Our target was a longin domain-containing protein from campanulids, possibly a single domain of it: MVKLTIVGRVSDGLPLAKGPRYVDEENHNFAIYKQQGEFILQEISREALPPLRMIIRVDHHCLSYMVENGICFITLCDSSYPRKLAFHYLQDLQKEFEKFERSLIDKITKPYSFVKFGNSVFEVI

The binder was a nanobody, and it began as: QVQLVESGGRLVQTGGSLRLSCAASGDTFILGLMGWFRQAPGKEREFVAAIRLNTGIEYYADSVAGRFTISRDNAKNTVALQMNSLKPEDTAIYYCAARDPDSRRNKFGYWGQGTQVTVSS

Predicted starting complex, target first:
């Protein structure tokens, strides 16, 4: 099961969108997952992790990420979730992300403020 | 100063298993991340797997996830790479590598000499 997804800009480590948006922050596990995803994004931004496709094992769950054209797609799943499905999901997200103009993306300065992507993509996929 | 020494590389058949080991010595207190890269003939060196020594968080390239497992033994300052379901594509020189938290020049500043892994059909 996919627990959390973060899309972020590599150049400054800014998180642009997360899904599911309605899984709220009162859930203590969600806050931990979000922290872990944001940490990974920052590590990629400061070149401490490679801008590749990677799987990260933490306790009983995995984070999978991929980087394409300066954008990082990170998903956190149960450890039993198939890795191929996780990467297929990330690839689908990347394809949907490419439909938006880069100039729109470049103007974003506040965390998680790319709501058009979250509303139209995470809630449909 | 840190020295890294790999061992365990050899010839194995497709579908086989192999375990690599890397021992760190010297000022090992400065190491935050240890892992493995590989380089096949005519190709760029590529990341394989790494483990964060203080937390045990494991990092895997997509190409090896589910087949390879990295582990650590902090008491012995060693990391190991268990390689299962080996394929001819896994044939390469495998390098142990390590990074301190403050490396400003390279992601991994300490490297071993390499150990050859050959996977035959």
């Amino acid at each position: 099961m996919v627990k959390l997804t973060i899309v972020g800009r590599v150049s400054d480590g800014l998180p642009l969108a997360k899904g599911p948006r309605y899984v709220d922050e009162e859930n203590h596990n969600f806050a931990i997952y979000k922290q872990q995803g944001e940490f990974i994004l920052q590590e990629i931004s400061r070149e401490a992790l490679p801008p590749l496709r990677m799987i990260i094992r933490v306790d009983h769950h995995c984070l999978s990420y991929m980087v394409e054209n300066g954008i990082c797609f990170i998903t956190l799943c149960d450890s039993s979730y198939p890795r191929k499905l996780a990467f297929h999901y990330l690839q689908d997200l990347q394809k949907e992300f490419e439909k938006f103009e880069r100039s729109l993306i470049d103007k974003i300065t506040k965390p998680y403020s790319f709501v058009k992507f979250g509303n139209s993509v995470f809630e449909v996929i | 100063q840190v020295q890294l020494v790999e061992s365990g590389g050899r010839l194995v058949q497709t579908g086989g298993s192999l375990r690599l080991s890397c021992a760190a010595s010297g000022d090992t207190f400065i190491l935050g991340l240890m892992g493995w890269f590989r380089q096949a003939p005519g190709k760029e060196r590529e990341f394989v797997a790494a483990i964060r020594l203080n937390t045990g968080i494991e990092y895997y390239a997509d190409s090896v996830a589910g087949r390879f497992t990295i582990s650590r033994d902090n008491a012995k300052n060693t990391v190991a790479l268990q390689m299962n379901s080996l394929k001819p594509e896994d044939t390469a020189i495998y390098y142990c590598a390590a990074r301190d938290p403050d490396s400003r020049r390279n992601k991994f500043g300490y490297w071993g000499q390499g150990t050859q892994v050959t996977v035959s059909s």

The site ran from a helix bearing target Arg46, through the loop Glu47 to Pro50, into a strand from Leu52 to Val58, with Arg83 and Phe87 on a helix nearby. Residues are numbered sequentially along each chain, not by an antibody scheme. Every structure and binding outcome you will meet here was computed, and none was measured in an assay.

At the start, the nanobody's Glu58 in CDR2 and framework residues Tyr60 and Asp62 made backbone hydrogen bonds with target Arg57, Ile55 and Arg53, respectively. Between them, the binder's Tyr59 lay against target Leu49, Met54 and Ile56. Each mutant was built on, and compared with, the best design up to then, which we'll call the template.

## Mutant 1: two CDR3 arginines

We began with Arg104Thr + Arg105Lys in the binder's CDR3, where neither arginine had a lasting contact with the target. Predicted binding was stronger, and this became the template. Thr104 now grazed target Arg46, and Lys105 grazed target Glu47. Removing a positive charge near Arg46 may have helped, while lysine kept one near the glutamate, but the contacts were too light to settle the reason.

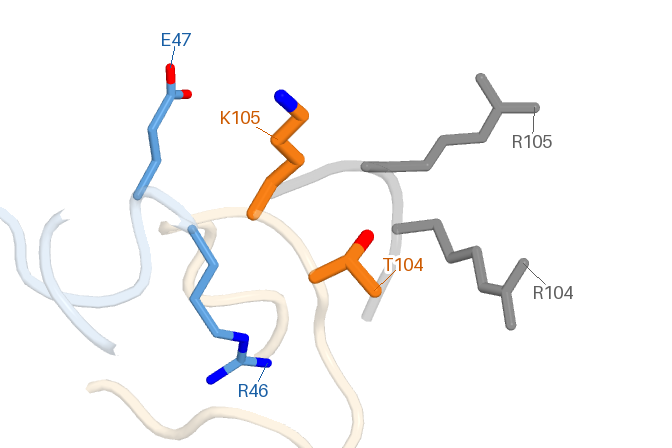
Arg104Thr + Arg105Lys near target Arg46 and Glu47, with the old binder laid onto the new pose; old side chains are gray, new ones orange and target residues blue. These views use one predicted model apiece and draw its polar contacts as dashes; some don't hold up in repeat predictions, and the text doesn't count them.

## Mutant 2: along CDR3

Next came Arg99Ser + Thr104Phe + Phe108Ile. The binder's Arg99 had hydrogen-bonded to the backbone of target Ala48, while Thr104 and Phe108 had brushed target Arg46 and Pro50, respectively. The combination was computed to be very unfavorable, and we kept the template.

The pose moved, and Phe104 settled against target Ala48, Leu49 and Pro50, but Ser99 and Ile108 had no steady partners. The new nonpolar contact apparently could not make up for what was lost.

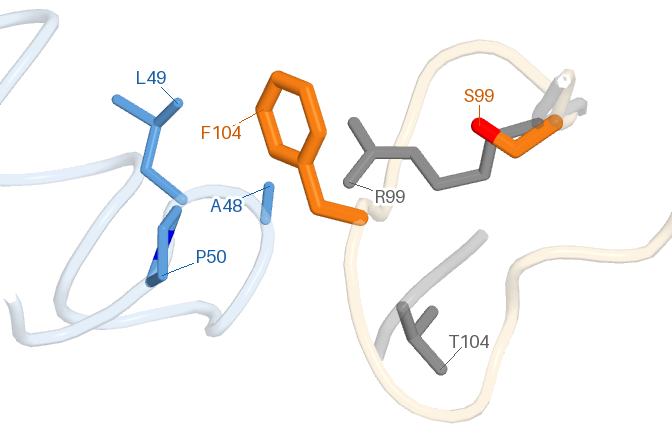
Thr104Phe and Arg99Ser beside target Ala48, Leu49 and Pro50, with the old binder laid onto the new pose.

## Mutant 3: a serine and a proline

Consider Glu58Ser + Thr104Pro. The binder's Glu58 had held target Arg57 through a backbone hydrogen bond, side-chain packing and a salt bridge; Thr104 had only skimmed target Arg46. By the model, this mutant was less likely to bind, so it was set aside.

Ser58 only grazed target Arg57 and Val58, and Pro104 had no stable contact. As the binder shifted, its Phe47 and Tyr59 found new nonpolar partners, but its Arg52 lost a salt bridge to target Glu43. Letting go of Arg57 is a plausible cause, though proline may also have constrained CDR3.

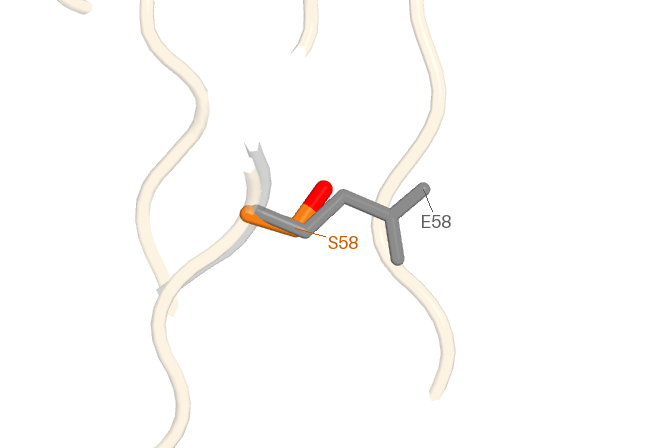
Glu58Ser, with the old binder laid onto the new pose and no target residue near enough to be drawn.

## Mutant 4: one change in each loop

In Ile57Leu + Asn106Asp, the binder's Ile57 in CDR2 had rested on target Val58, and its Asn106 in CDR3 on target Ala48. Predicted binding was much weaker, and the template stayed. The model could not place this mutant reliably, so we had no new contacts to read. An aspartate near target Glu47 might have been repelled, but the differently branched leucine could also have contributed.

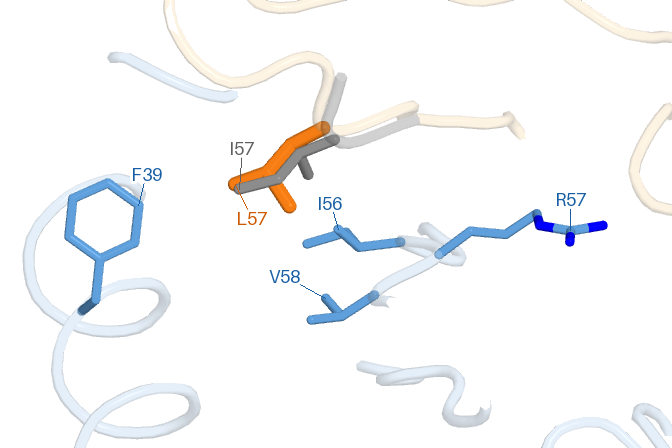
Ile57Leu with target Phe39, Ile56, Arg57 and Val58.

## Mutant 5: positions 52 and 59

Here the changes were Arg52Gln + Tyr59Trp, both in CDR2. Arg52 had formed the salt bridge with target Glu43, and Tyr59 had covered target Leu49, Met54 and Ile56. The pair was predicted to be beneficial and gave us a new template.

In a shifted pose, Gln52 hydrogen-bonded to target Glu43 and Glu47. Trp59 kept the tyrosine's partners and also reached target Glu43, Ile44, Glu47 and Tyr65. Elsewhere, the binder's Phe47 met target Leu49, and its Ile57 met target Phe39. The larger ring probably buried more surface while the amide preserved polar contact, though we cannot divide the credit.

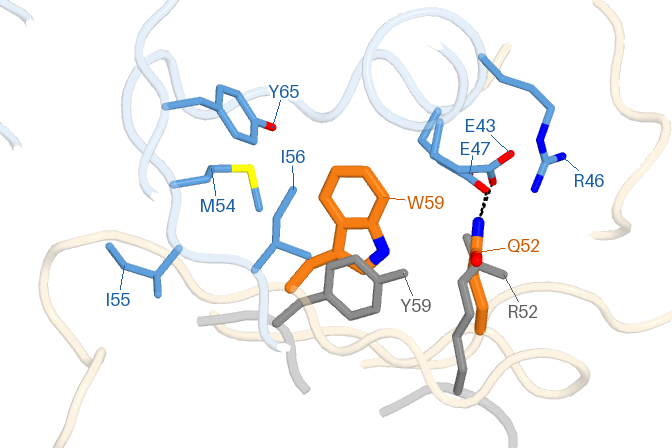
Tyr59Trp + Arg52Gln among target Glu43, Arg46, Glu47, Met54, Ile55, Ile56 and Tyr65.

## Mutant 6: two aspartates and an alanine

We then had Gly56Asp + Glu58Asp + Pro101Ala. The binder's Gly56 had lightly touched target Arg57, Glu58 had gripped that same arginine, and the backbone of Pro101 had hydrogen-bonded to target Arg46. These changes were predicted to be strongly deleterious and were dropped.

No dependable pose emerged, so extra negative charge near the arginine was evidently not enough. Aspartate has a shorter reach than glutamate, and replacing glycine or proline can alter a loop's shape; any of these might have mattered.

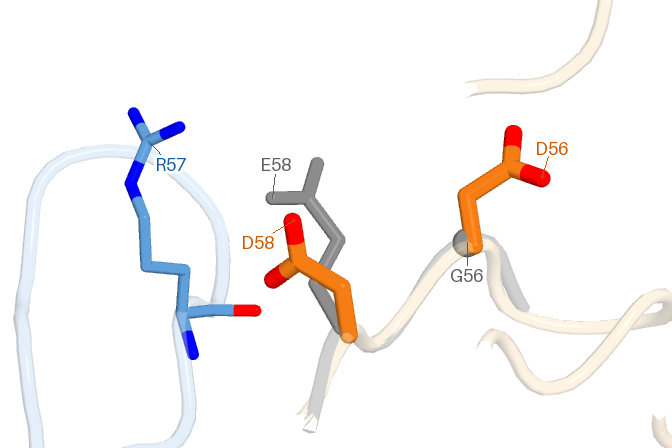
Glu58Asp and Gly56Asp beside target Arg57, with the mutant laid onto the earlier design's pose.

## Mutant 7: positions 57, 59 and 106

Now take Ile57Thr + Trp59Tyr + Asn106Trp. The binder's Ile57 had lain against target Phe39, Ile40 and Val58, Trp59 had spread over its broad patch around target Met54, and Asn106 had touched target Ala48. The model made this mutant more likely to bind. It became the template, carrying Gln52, Thr104 and Lys105 forward.

The pose moved again. Thr57 only skimmed the strand, and the restored Tyr59 contacted target Leu49 and Ile56. Trp106, however, covered target Ala48, Leu49, Pro50 and Met54 and made a backbone hydrogen bond with target Glu47. The binder's Asp62 regained its backbone bond to target Arg53, while Gln52 lost its bond to target Glu43. A large ring over that nonpolar loop plausibly outweighed the contacts given up in CDR2, although it was never tested alone.

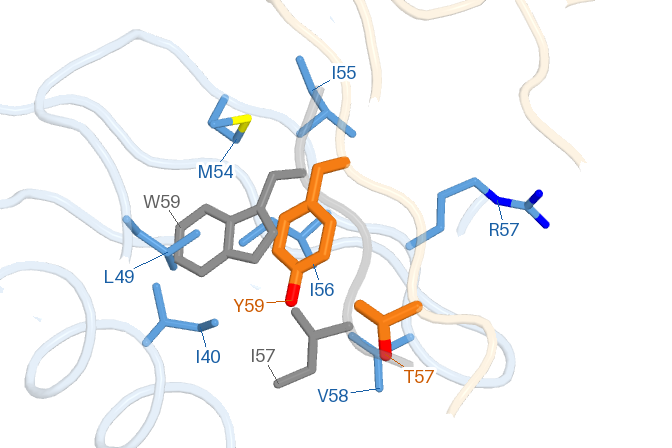
Trp59Tyr and Ile57Thr with target Ile40, Leu49 and the strand from Met54 to Val58.

## Mutant 8: an asparagine and an arginine

Tyr59Asn + Trp106Arg replaced the binder's ring on target Leu49 and Ile56 and its ring over the target's loop and Met54. Predicted binding fell sharply, leaving the template in place. The model found no convincing arrangement for the complex. Both replacements were polar, and presumably made poor covers for a largely hydrophobic surface.

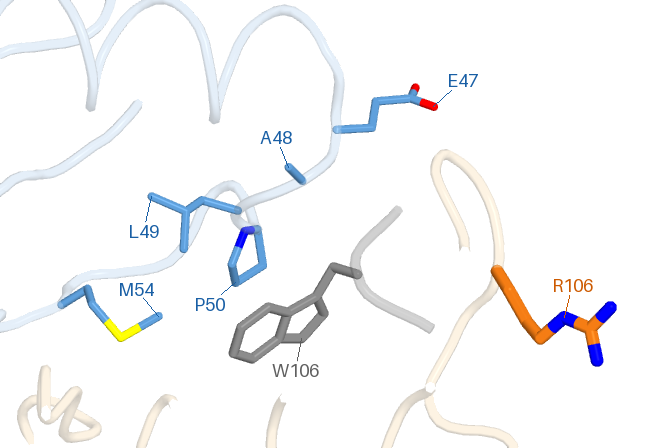
Trp106Arg beside target Glu47 to Pro50 and Met54, with the mutant laid onto the earlier design's pose.

## Mutant 9: facing the strand

With Thr57Asp + Tyr59Ile, the binder exchanged a threonine that had brushed target Ile56, Arg57 and Val58, and the tyrosine that had bridged target Leu49 and Ile56. The result was computed to be unfavorable and was not kept.

Asp57 leaned on target Val58 without forming a salt bridge to target Arg57. Ile59 retained target Ile56 but lost Leu49, which suggests that hydrophobicity without the ring's reach was insufficient.

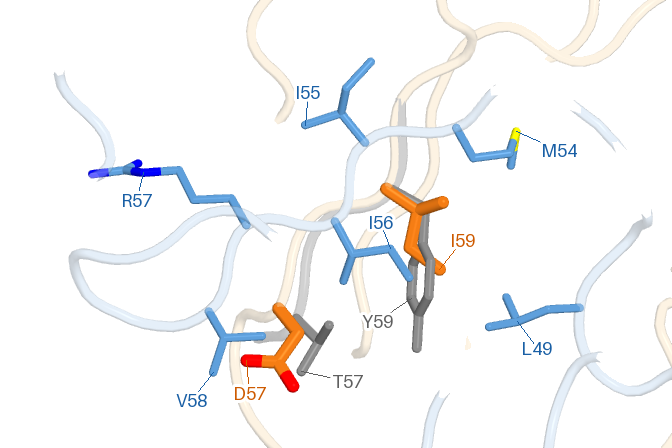
Tyr59Ile + Thr57Asp with target Leu49 and Met54 to Val58.

## Mutant 10: positions 59, 99 and 106

The next set was Tyr59Gln + Arg99Leu + Trp106Tyr. The binder's Tyr59 had contacted target Leu49 and Ile56, Arg99 by now only grazed target Ala48, and Trp106 had covered the target's loop. By the model, binding was far less likely, and the template stood.

There was no trustworthy pose to inspect. Position 106 remained aromatic, but its ring was smaller and position 59 had lost its own, so both hydrophobic contacts may have suffered.

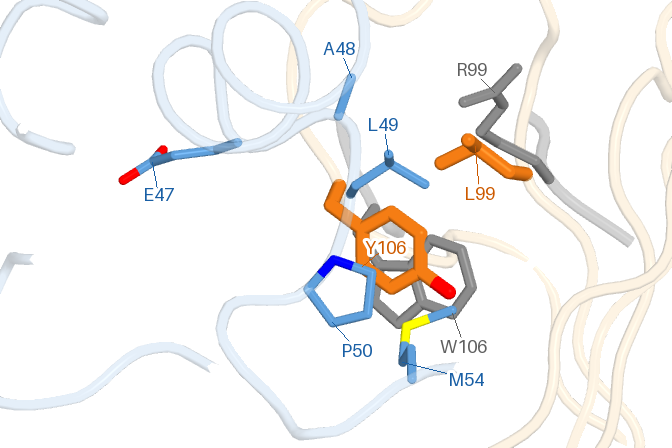
Trp106Tyr and Arg99Leu near target Glu47 to Pro50 and Met54.

## Mutant 11: a methionine and a tyrosine

Tyr59Met + Arg99Tyr again altered the binder's contact with target Leu49 and Ile56 and its faint touch on target Ala48. The pair was predicted to be highly deleterious, and we left it behind. Although Trp106 remained, the model could not settle on a pose. Flexible methionine may have been a poor substitute for a flat ring, or tyrosine at 99 may have disturbed CDR3.

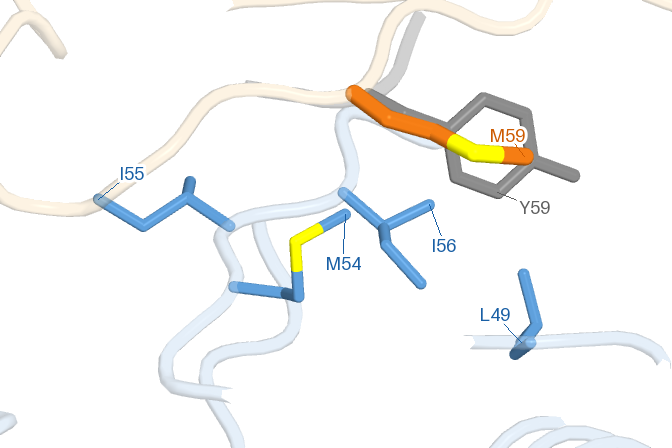
Tyr59Met with target Leu49, Met54, Ile55 and Ile56.

## Mutant 12: positions 57, 59 and 105

Then came Thr57Gln + Tyr59Leu + Lys105Arg. The binder's Thr57 had skimmed the strand, Tyr59 had spanned target Leu49 and Ile56, and Lys105 now lay against target Glu47 in a salt bridge. Predicted binding was weaker, so the template was retained.

Arg105 kept the salt bridge, and Gln57 met target Ile56. Leu59 touched target Met54 in place of the tyrosine's partners, while the binder's Trp106 lost Met54. This rearranged hydrophobic packing seems a likelier cause than the swap of positive residues.

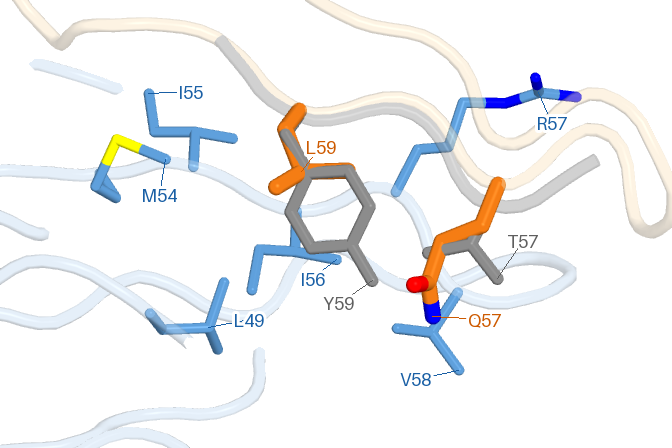
Tyr59Leu and Thr57Gln with target Leu49 and Met54 to Val58.

## Mutant 13: an isoleucine and a glutamine

In Tyr59Ile + Lys105Gln, the old binder residues were the ring on target Leu49 and Ile56 and the lysine paired with target Glu47. This mutant was computed to be markedly unfavorable and went no further.

Ile59 again held only target Ile56, and Gln105 merely brushed target Glu47 and Ala48. The drop was larger than in mutant 9, which also had Ile59. That hints that the salt bridge mattered, though the two also differed at position 57.

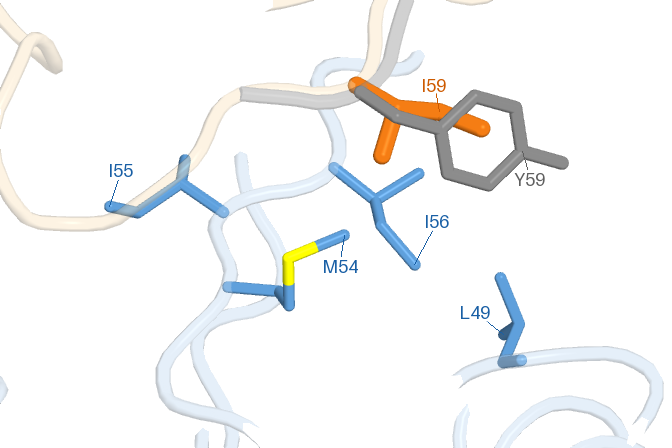
Tyr59Ile with target Leu49, Met54, Ile55 and Ile56.

## Mutant 14: a glycine and a valine

Tyr59Gly + Thr104Val removed the binder's side chain from target Leu49 and Ile56, and replaced a threonine in light contact with target Arg46 and Ala48. The model judged binding much less likely, and the template held. No pose could be assigned with confidence. Valine is close to threonine in size, so the gap and added flexibility from glycine are the more natural suspects.

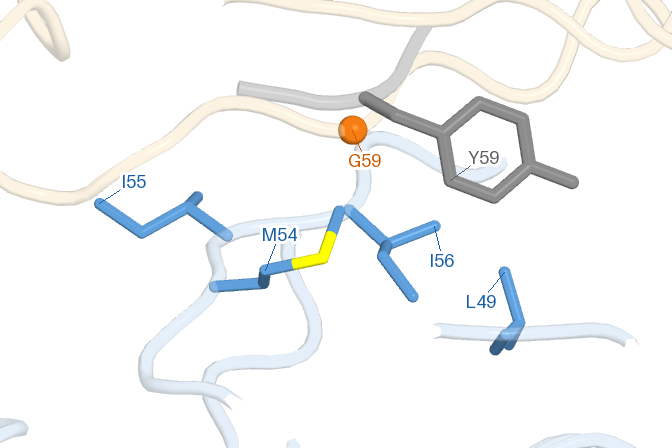
Tyr59Gly with target Leu49, Met54, Ile55 and Ile56.

## Mutant 15: neighbors in CDR2

Glu58Val + Tyr59His changed the binder's partner for target Arg57 together with the adjacent ring on target Leu49 and Ile56. Predicted binding was far weaker, and neither change was adopted.

Val58 of the binder kept the backbone hydrogen bond and packing with target Arg57, but could form no salt bridge. His59 contacted target Met54 and Ile56 and missed Leu49. Backbone pairing apparently did not compensate for the lost charge and the smaller, more polar ring.

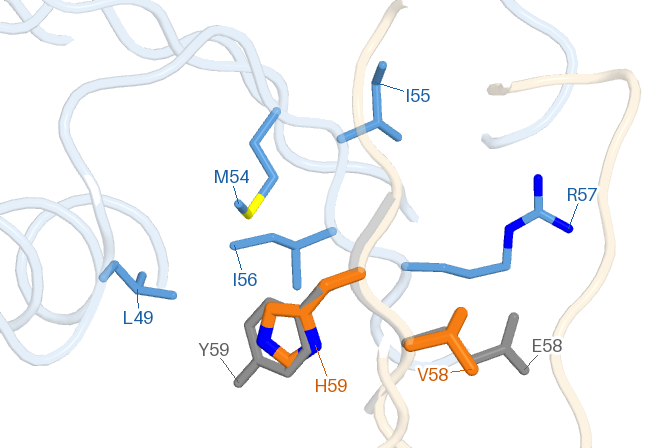
Tyr59His + Glu58Val with target Leu49 and Met54 to Arg57.

## Mutant 16: two isoleucines

Thr57Ile + Tyr59Ile replaced the binder's light touch on target Ile56 to Val58 and its tyrosine on target Leu49 and Ile56. The pair was predicted to be deleterious, and the template was unchanged.

Ile57 rested on target Val58, Ile59 reached only target Ile56, and the binder's Asp62 lost its salt bridge to target Arg53. Every mutant with Ile59 had now lost Leu49 at that position and fallen behind, pointing to a shared cause, though the change never appeared alone.

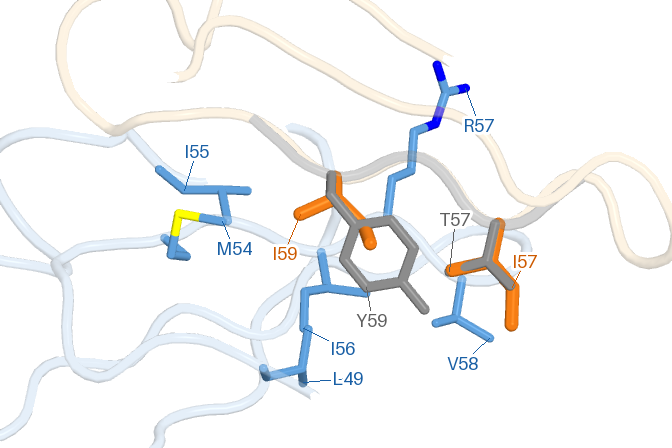
Tyr59Ile + Thr57Ile with target Leu49 and Met54 to Val58.

## What this target wants

The best design overall was mutant 7, which differed from the start by Arg52Gln + Ile57Thr + Arg104Thr + Arg105Lys + Asn106Trp. Its predicted binding was far stronger than the original's, and its interface was modelled with confidence.

Its sequence was: QVQLVESGGRLVQTGGSLRLSCAASGDTFILGLMGWFRQAPGKEREFVAAIQLNTGTEYYADSVAGRFTISRDNAKNTVALQMNSLKPEDTAIYYCAARDPDSTKWKFGYWGQGTQVTVSS

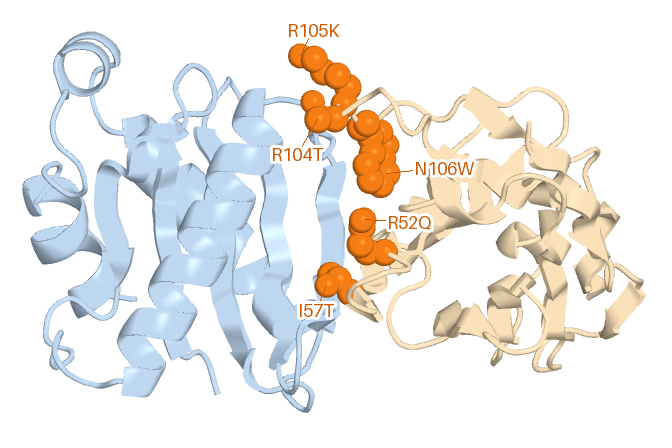
The final complex, with the target pale blue, the binder pale orange and side chains that differ from the start shown as orange spheres.

The predictions favored a binder that paired its backbone with the target's strand, through Glu58, Tyr60 and Asp62, and used those two acidic side chains to engage target Arg57 and Arg53. The framework contributed further, with its Phe47 on target Met54, Asp62 on target Phe87, and Ala65 on target Ile55 and Arg83.

They also favored large aromatic side chains over the hydrophobic patch: tyrosine at binder position 59 for target Leu49 and Ile56, with tryptophan serving there in an earlier pose, and tryptophan at 106 for target Ala48 to Pro50 and Met54. Beside that, a positive residue at 105, lysine in the best design, suited target Glu47.

What they disfavored were mutants with a smaller or nonaromatic residue at 59, a shortened or uncharged residue at 58, a neutral one at 105, or a replacement for Trp106 or Arg99. Since changes always came in groups, these preferences remain inferences about the individual positions.